# Designing a nanobody against a cholesterol transport system auxiliary component

The target is the cholesterol transport system auxiliary component from Tepidamorphaceae.

Target sequence: MLACVLMVGGCALGAKPAPATFDLAAPRSVPGSGSTSIQFAVTEPTVVGALNSERIVVRPAPAAITYLSGAQWSDRAPKLVQARLIDTFRNSGRVRSVGMPGGAVVNDIGLVTDLQDFHIDAQQGIAVVTIAVRIVSDQSGRVIASRTFTASTPISGSRAEDMVAALNASFDKVATDLVVWTLDRI

Starting nanobody, numbered sequentially along its chain: QVQLVESGGGSVQAGGSLRLSCAASGVTFSLYNMGWFRQAPGKQREFVAAITRSGGSTYYADSVKGRFTITRDNAKNTMYLQMDSLKPEDTAVYYCNAPRIDLEGELHDYWGQGTQVTVSS

The predicted pose of the binder on its target:
């Protein structure tokens, strides 16, 4: 047993703690009233490679990219954002049918999104979320409307949960504004 | 060794003003975003204000917006919080904070010891 512990300090060394894993929460409510019978899907956001992972992106300087040490998202960032946008539409109480592409429902429109920012800007001490959206007619393939939404939130502390809280606050504002804007047009 | 030292706390009547200072040593001050936090007895520490390393952007909690002003003087390695129109609800220990995320993604966090602000009705 002592020899196993000394020689297999590797057993203890091989059992590193998992990174802290964080979820992203959708806004619980969205302003506005009325409902739409339009059936629509929200596509997974297009992203650049740095955002296409479970890692939390940090910009320590304008031209530099790194990842928050010891922390990760619960899924790839674009998938998580897609799911939370769908949840935000559902939480509005104004939507009969919203989901991912390729479900059992026939969609009237698609929301095509681009996740442009989803990171900590360490130089400015803010969490930045930027999502561009296009409303696309499924029947004609034409863009009905488009808009870019951005928000930033100051980081209040240095722990991973403080970074995530700031990112979630920026996401809440972007998601709320995106959903209100979209529902006003469909 | 990084040290942050707050000063300027004290007791004041409601409607009065105080100015807090945070002096930094052991660091290149201009590399740090800076902030003020406060903690009332029995409550969690809460964000008050923040200022970017260049001084180009400032951020405030809703509860203090329009009454408090954060500034910095990088030549003096000092950050300030001007607190006007003080209310009893502003009573707390005020902390200076200097967070940083380095090029390796590591979190560094420096706090002062705090300075007491008491606002009587």

All structures and binding effects here are model predictions, not laboratory measurements.

## 1. What does isoleucine do at position 33?

Asn33Ile, in the nanobody's CDR1, makes predicted binding much weaker. Asn33 hydrogen-bonds to the backbone of target Ala122, whereas the mutant has no reliably modelled pose. Isoleucine's hydrocarbon side chain cannot make that bond, which may explain the loss.

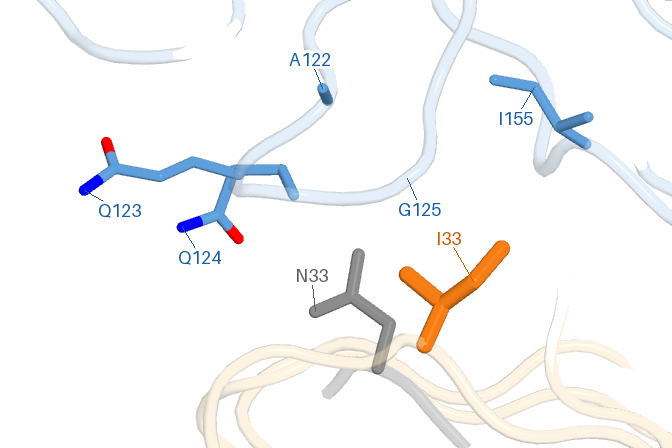
Asn33Ile, with the old side chain in gray, the new one in orange, and target Ala122 to Gly125 and Ile155 in blue. Each close-up shows one of several predicted models, with close polar atoms joined by dashes; a bond that most other predictions lack is treated as absent in the text.

## 2. Can methionine replace Asp109?

With Asp109Met in CDR3, predicted binding is far weaker. The aspartate rests against target Ser158 and hydrogen-bonds to it, but the methionine design cannot be placed with confidence. A short carboxylate probably suits the serine better than a long, nonpolar chain does.

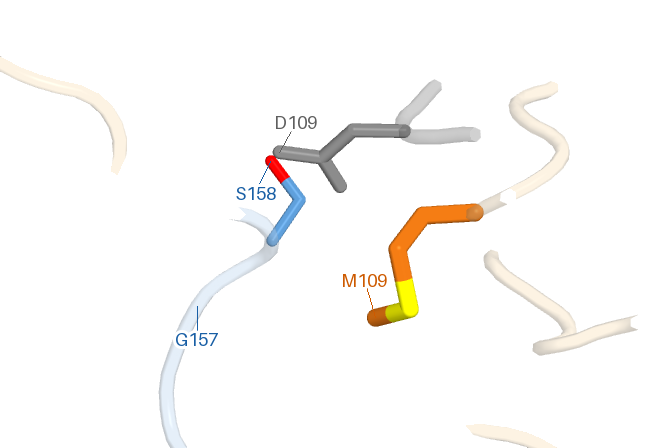
Asp109Met beside target Gly157 and Ser158.

## 3. How does arginine fare at position 33?

Asn33Arg weakens predicted binding. Asparagine's bond to the backbone of target Ala122 again gives way to an uncertain pose. Arginine can donate hydrogen bonds, so polarity alone seems insufficient: the site may need a polar group on a short side chain.

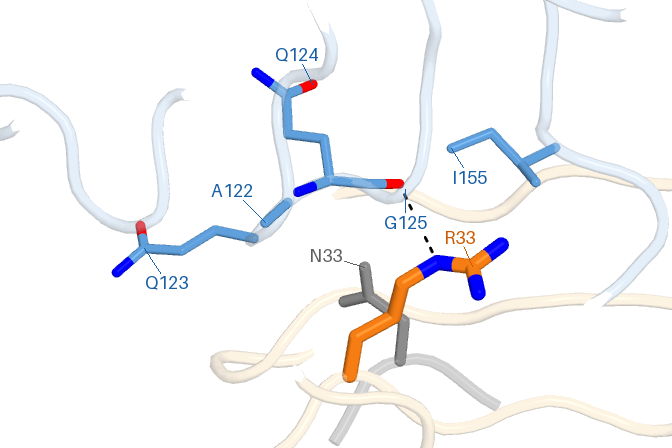
Asn33Arg near target Ala122 to Gly125 and Ile155.

## 4. Does the shape of Leu107 matter?

Leu107Ile, in CDR3, gives much stronger predicted binding and becomes the working design. Both isomers lie against target Leu68, Ser158, Arg159 and Met163, so the contact changes are elsewhere. The nanobody's Asn33 gains a hydrogen bond to the backbone of target Ile155, its Asn97 and Trp111 meet target Gly157, and its Phe47 leaves target Ser156.

Isoleucine branches closer to the backbone than leucine. That may subtly reseat the nanobody while keeping a hydrophobic group against the target's leucine and methionine.

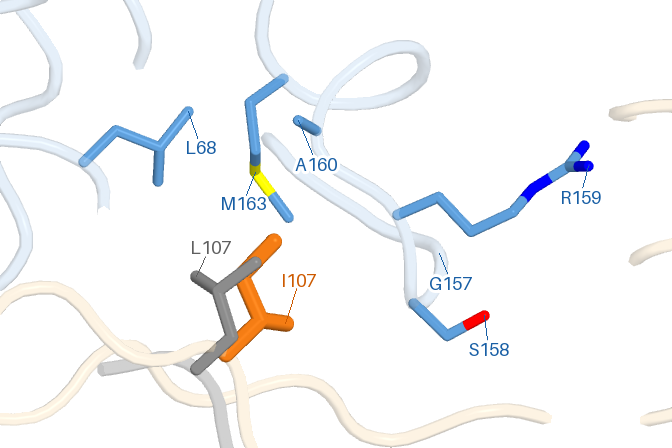
Leu107Ile among target Leu68, Gly157 to Ala160 and Met163.

## 5. What happens with isoleucine at position 104?

Predicted binding is much weaker for Glu104Ile. This CDR3 glutamate only grazes target Thr66, Tyr67 and Ser69, yet replacing it leaves no dependable pose. Such light contacts do not explain the result, though a charged residue may suit the loop's shape or exposure to water.

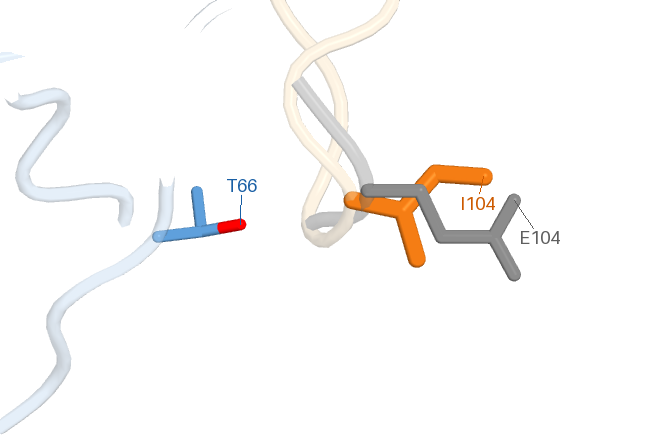
Glu104Ile beside target Thr66.

## 6. Can lysine stand in for Tyr59?

Tyr59Lys, in CDR2, sharply weakens predicted binding. The tyrosine covers target Thr153, Pro154 and Ala169, while lysine instead touches and hydrogen-bonds to target Ser156.

Other nanobody residues shift too. Asn33 trades its bonds to the backbone of target Gly125 and Ile155 for one to Ala122. Phe47 replaces Phe37 against target Ser156, and Pro99 meets target Ser158. The new contacts apparently cannot compensate for losing a broad ring on a largely nonpolar patch.

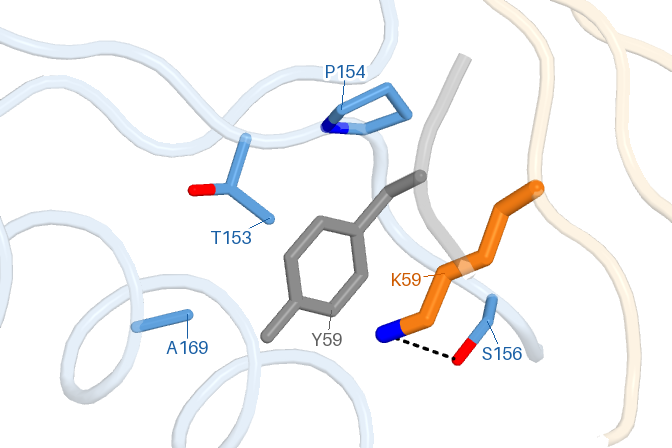
Tyr59Lys with target Thr153, Pro154, Ser156 and Ala169.

## 7. How does leucine fare at position 105?

Gly105Leu makes predicted binding far weaker. This CDR3 glycine forms a backbone-to-backbone hydrogen bond with target Ser69, and with leucine the pose becomes uncertain. Glycine allows a close approach and unusual backbone angles, either of which a side chain could prevent.

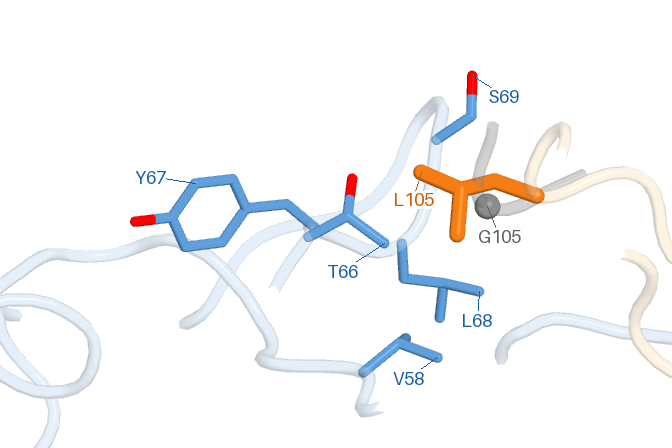
Gly105Leu near target Val58 and Thr66 to Ser69.

## 8. What about arginine at position 105?

Gly105Arg also gives much weaker predicted binding. In place of glycine's backbone bond to target Ser69, there is no trustworthy arrangement to inspect. Since charged and hydrophobic replacements fare alike, crowding or backbone strain is a likelier cause than polarity.

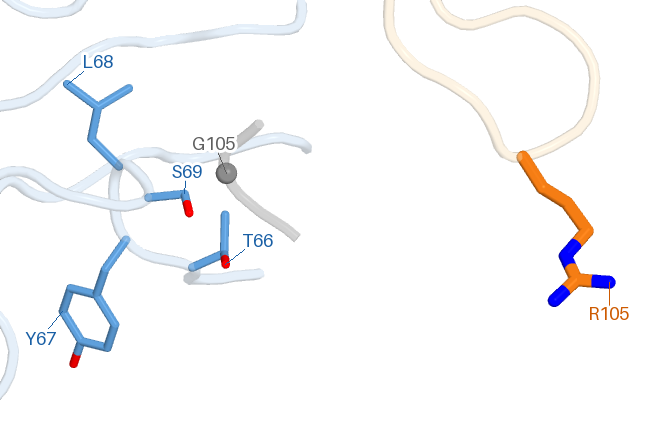
Gly105Arg, overlaid on the earlier design's pose, near target Thr66 to Ser69.

## 9. What does serine do in place of Pro99?

Predicted binding is much stronger with Pro99Ser, so this CDR3 mutation joins Leu107Ile in the working design. Proline rests on target Ser156, whereas serine hydrogen-bonds to the backbone of target Gly157. The nanobody's Ile101 also gains contact with target Ala122, while its Asn97 and Trp111 lose their packing on Gly157 and Trp111 leaves Ser158.

Serine offers a hydroxyl with little bulk and frees the backbone from proline's ring. Both may help CDR3 fit the target loop.

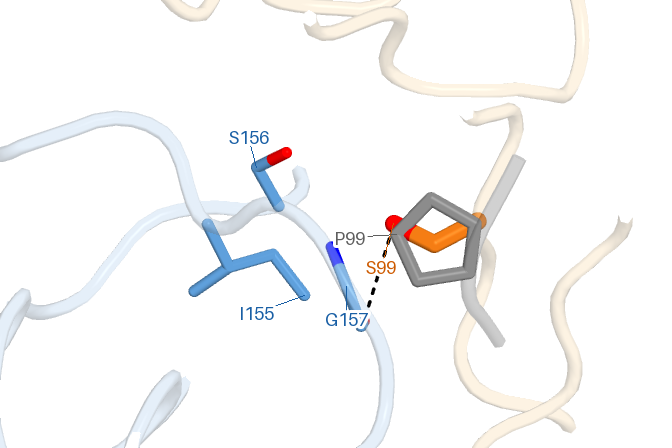
Pro99Ser beside target Ile155, Ser156 and Gly157.

## 10. What follows from arginine at position 51?

Ile51Arg, in CDR2, leaves predicted binding far weaker. Isoleucine just brushes target Pro154, and arginine finds no consistent partner, although the nanobody's Ser54 now touches target Gln123. These contacts say little about the loss. Position 51 usually faces into a nanobody's core, where a charge could unsettle CDR2.

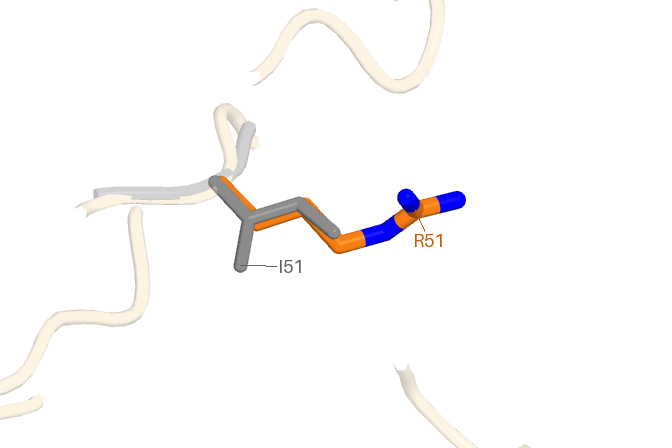
Ile51Arg, with the old binder overlaid on the new pose and no target residue close enough to draw.

## 11. Does the shape of Leu103 matter?

Leu103Ile weakens predicted binding. By this stage the CDR3 leucine makes only glancing contact with target Pro60, and the isoleucine design adds a hydrogen bond from this residue's backbone to target Thr66. That gain does not account for the outcome. Branching near the backbone may constrain the loop unfavorably here.

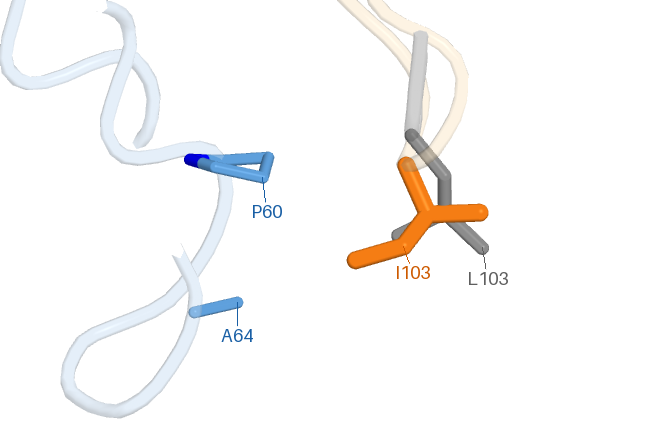
Leu103Ile near target Pro60 and Ala64, with the old binder overlaid on the new pose.

## 12. Can threonine replace Ile107?

Ile107Thr causes a large drop in predicted binding strength. Isoleucine sits against target Leu68, Ser158 and Met163, but threonine keeps only Ser158. Threonine shares isoleucine's branching while being smaller and more polar, so the site seems to need hydrophobic bulk as well as shape.

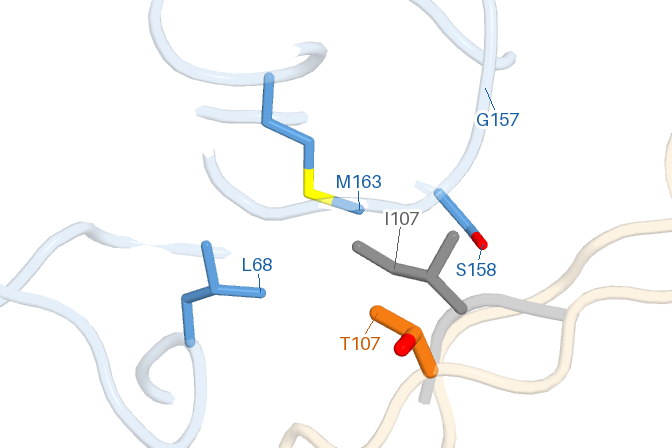
Ile107Thr among target Leu68, Gly157, Ser158 and Met163.

## 13. How does glutamate fare at position 99?

With Ser99Glu, predicted binding is much weaker. Serine's hydrogen bond to the backbone of target Gly157 is replaced by packing on Ser158, and the nanobody's Arg53 gains a bond to the backbone of target Pro60. Glutamate is probably too long for serine's close fit, and it cannot ordinarily donate a side-chain hydrogen bond.

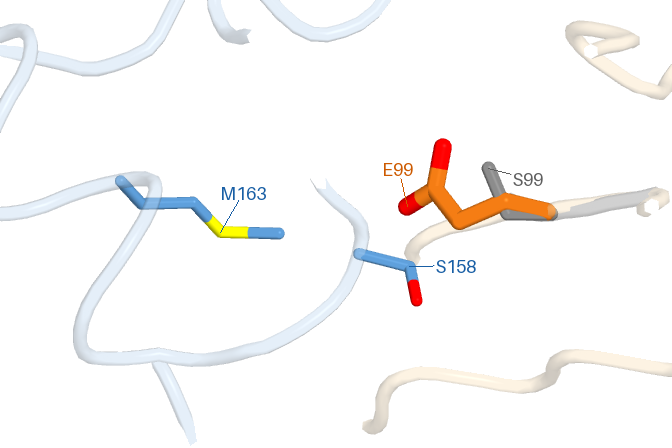
Ser99Glu near target Ser158 and Met163, with the old binder overlaid on the new pose.

## 14. What does alanine do at position 103?

Leu103Ala leaves predicted binding essentially unchanged, and the working design keeps its leucine. Both residues merely skim target Pro60. Leucine's bulk therefore seems to contribute little, which fits the idea that isoleucine's penalty comes from its branching.

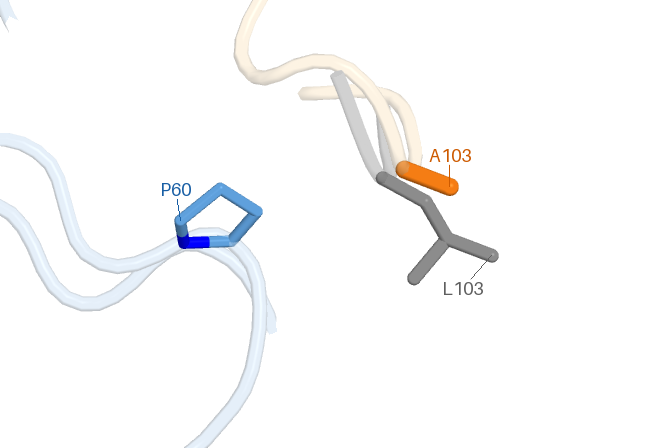
Leu103Ala beside target Pro60.

## 15. How does lysine at position 59 behave alongside Ser99?

Tyr59Lys, now in the working design that carries Ser99, again makes predicted binding far weaker. Tyrosine's contacts with target Thr153, Pro154 and Ala169 give way to lysine touching and hydrogen-bonding to Ser156. The same result in both backgrounds suggests that covering this patch is worth more than the polar bond.

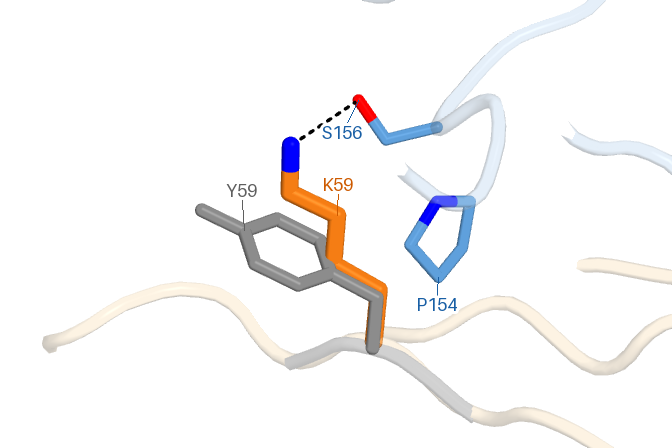
Tyr59Lys near target Pro154 and Ser156, with the old binder overlaid on the new pose.

## 16. What does tryptophan do at position 105?

Predicted binding is much weaker for Gly105Trp. The glycine now lies only lightly against target Val58, Pro60 and Thr66, and the tryptophan design has no reliable pose. As with leucine and arginine, the loop seems to need glycine's small size or flexibility, even when its direct contacts are faint.

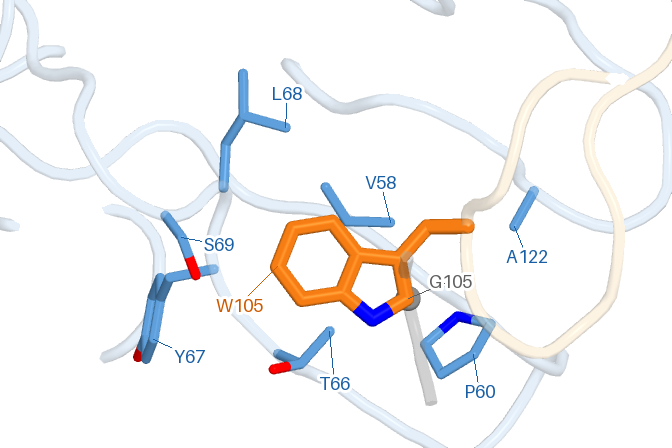
Gly105Trp among target Val58, Pro60, Thr66 to Ser69 and Ala122.

## 17. What about lysine at position 99?

Ser99Lys greatly weakens predicted binding. Lysine lies against target Gly157 and Ser158 but loses serine's hydrogen bond to the Gly157 backbone. Long side chains of either charge fare poorly, as does proline, which points to a preference for a small polar residue.

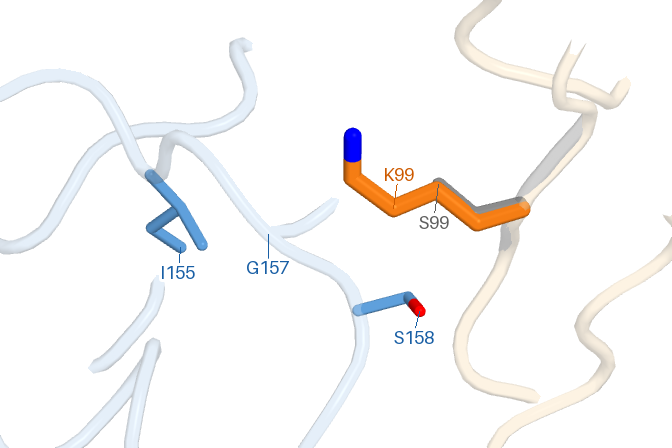
Ser99Lys near target Ile155, Gly157 and Ser158, with the old binder overlaid on the new pose.

## 18. What happens with asparagine at position 35?

Gly35Asn, in CDR1, gives weaker predicted binding. Neither residue touches the target consistently, so the contacts offer no explanation. The added side chain might crowd neighbors within the nanobody.

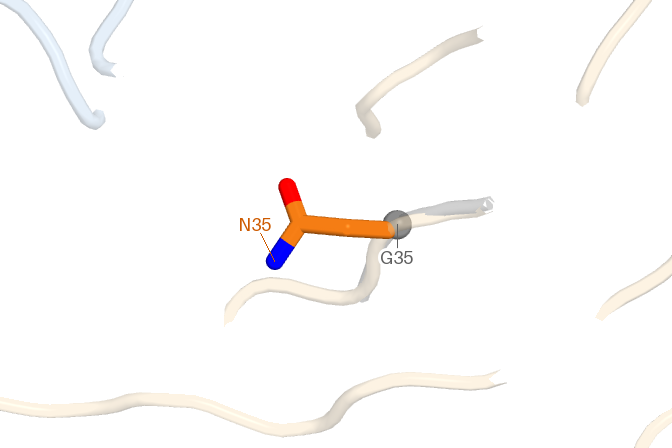
Gly35Asn, with the old binder overlaid on the new pose and no target residue near enough to show.

## What does this target want from a binder?

The best design carries Leu107Ile and Pro99Ser. Its interface is modelled with confidence, and its predicted binding is much stronger than the starting nanobody's.

Final sequence: QVQLVESGGGSVQAGGSLRLSCAASGVTFSLYNMGWFRQAPGKQREFVAAITRSGGSTYYADSVKGRFTITRDNAKNTMYLQMDSLKPEDTAVYYCNASRIDLEGEIHDYWGQGTQVTVSS

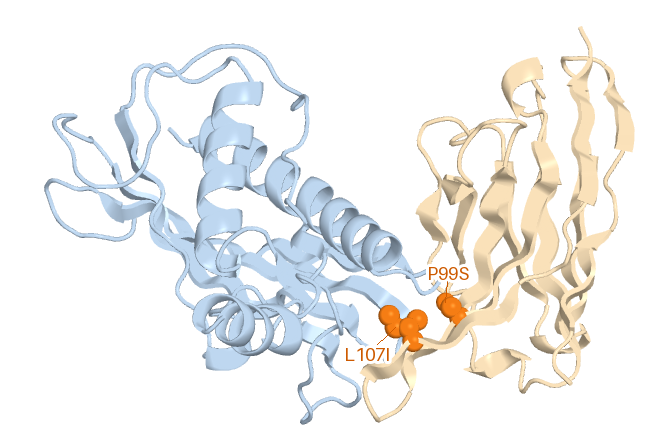
The final complex, with the target in pale blue, the nanobody in pale orange, and the changed side chains, Ser99 and Ile107, as orange spheres.

The predictions favor short polar side chains along the target's loop from Ile155 to Ser158. The nanobody's Asn33 hydrogen-bonds to the backbone of target Gly125 and Ile155, its Asn97 and Ser99 to the backbone of target Gly157, and its Asp109 to both the backbone and side chain of target Ser158. Long or nonpolar replacements at positions 33, 99 and 109 weaken predicted binding.

Around those bonds, the predictions favor well-fitted hydrophobic contacts. The nanobody's Ile107 meets target Leu68 and Met163 and is preferred over leucine or threonine, while the ring of its Tyr59 covers target Thr153, Pro154 and Ala169.

Several other nanobody residues contribute contacts but are untested by mutation. Phe37 and Phe47 rest on target Ser156, Thr52 on target Pro154, and Ile101 on target Ala122 and Ile155, while Arg53 hydrogen-bonds to the backbone of target Gln123.

Finally, the predictions favor keeping the nanobody's Gly105, Glu104, Ile51 and Gly35, despite their faint or absent target contacts. Position 103 tolerates alanine but disfavors isoleucine. Avoid adding bulk at the glycines or giving up nonpolar coverage for a hydrogen bond, as Tyr59Lys does.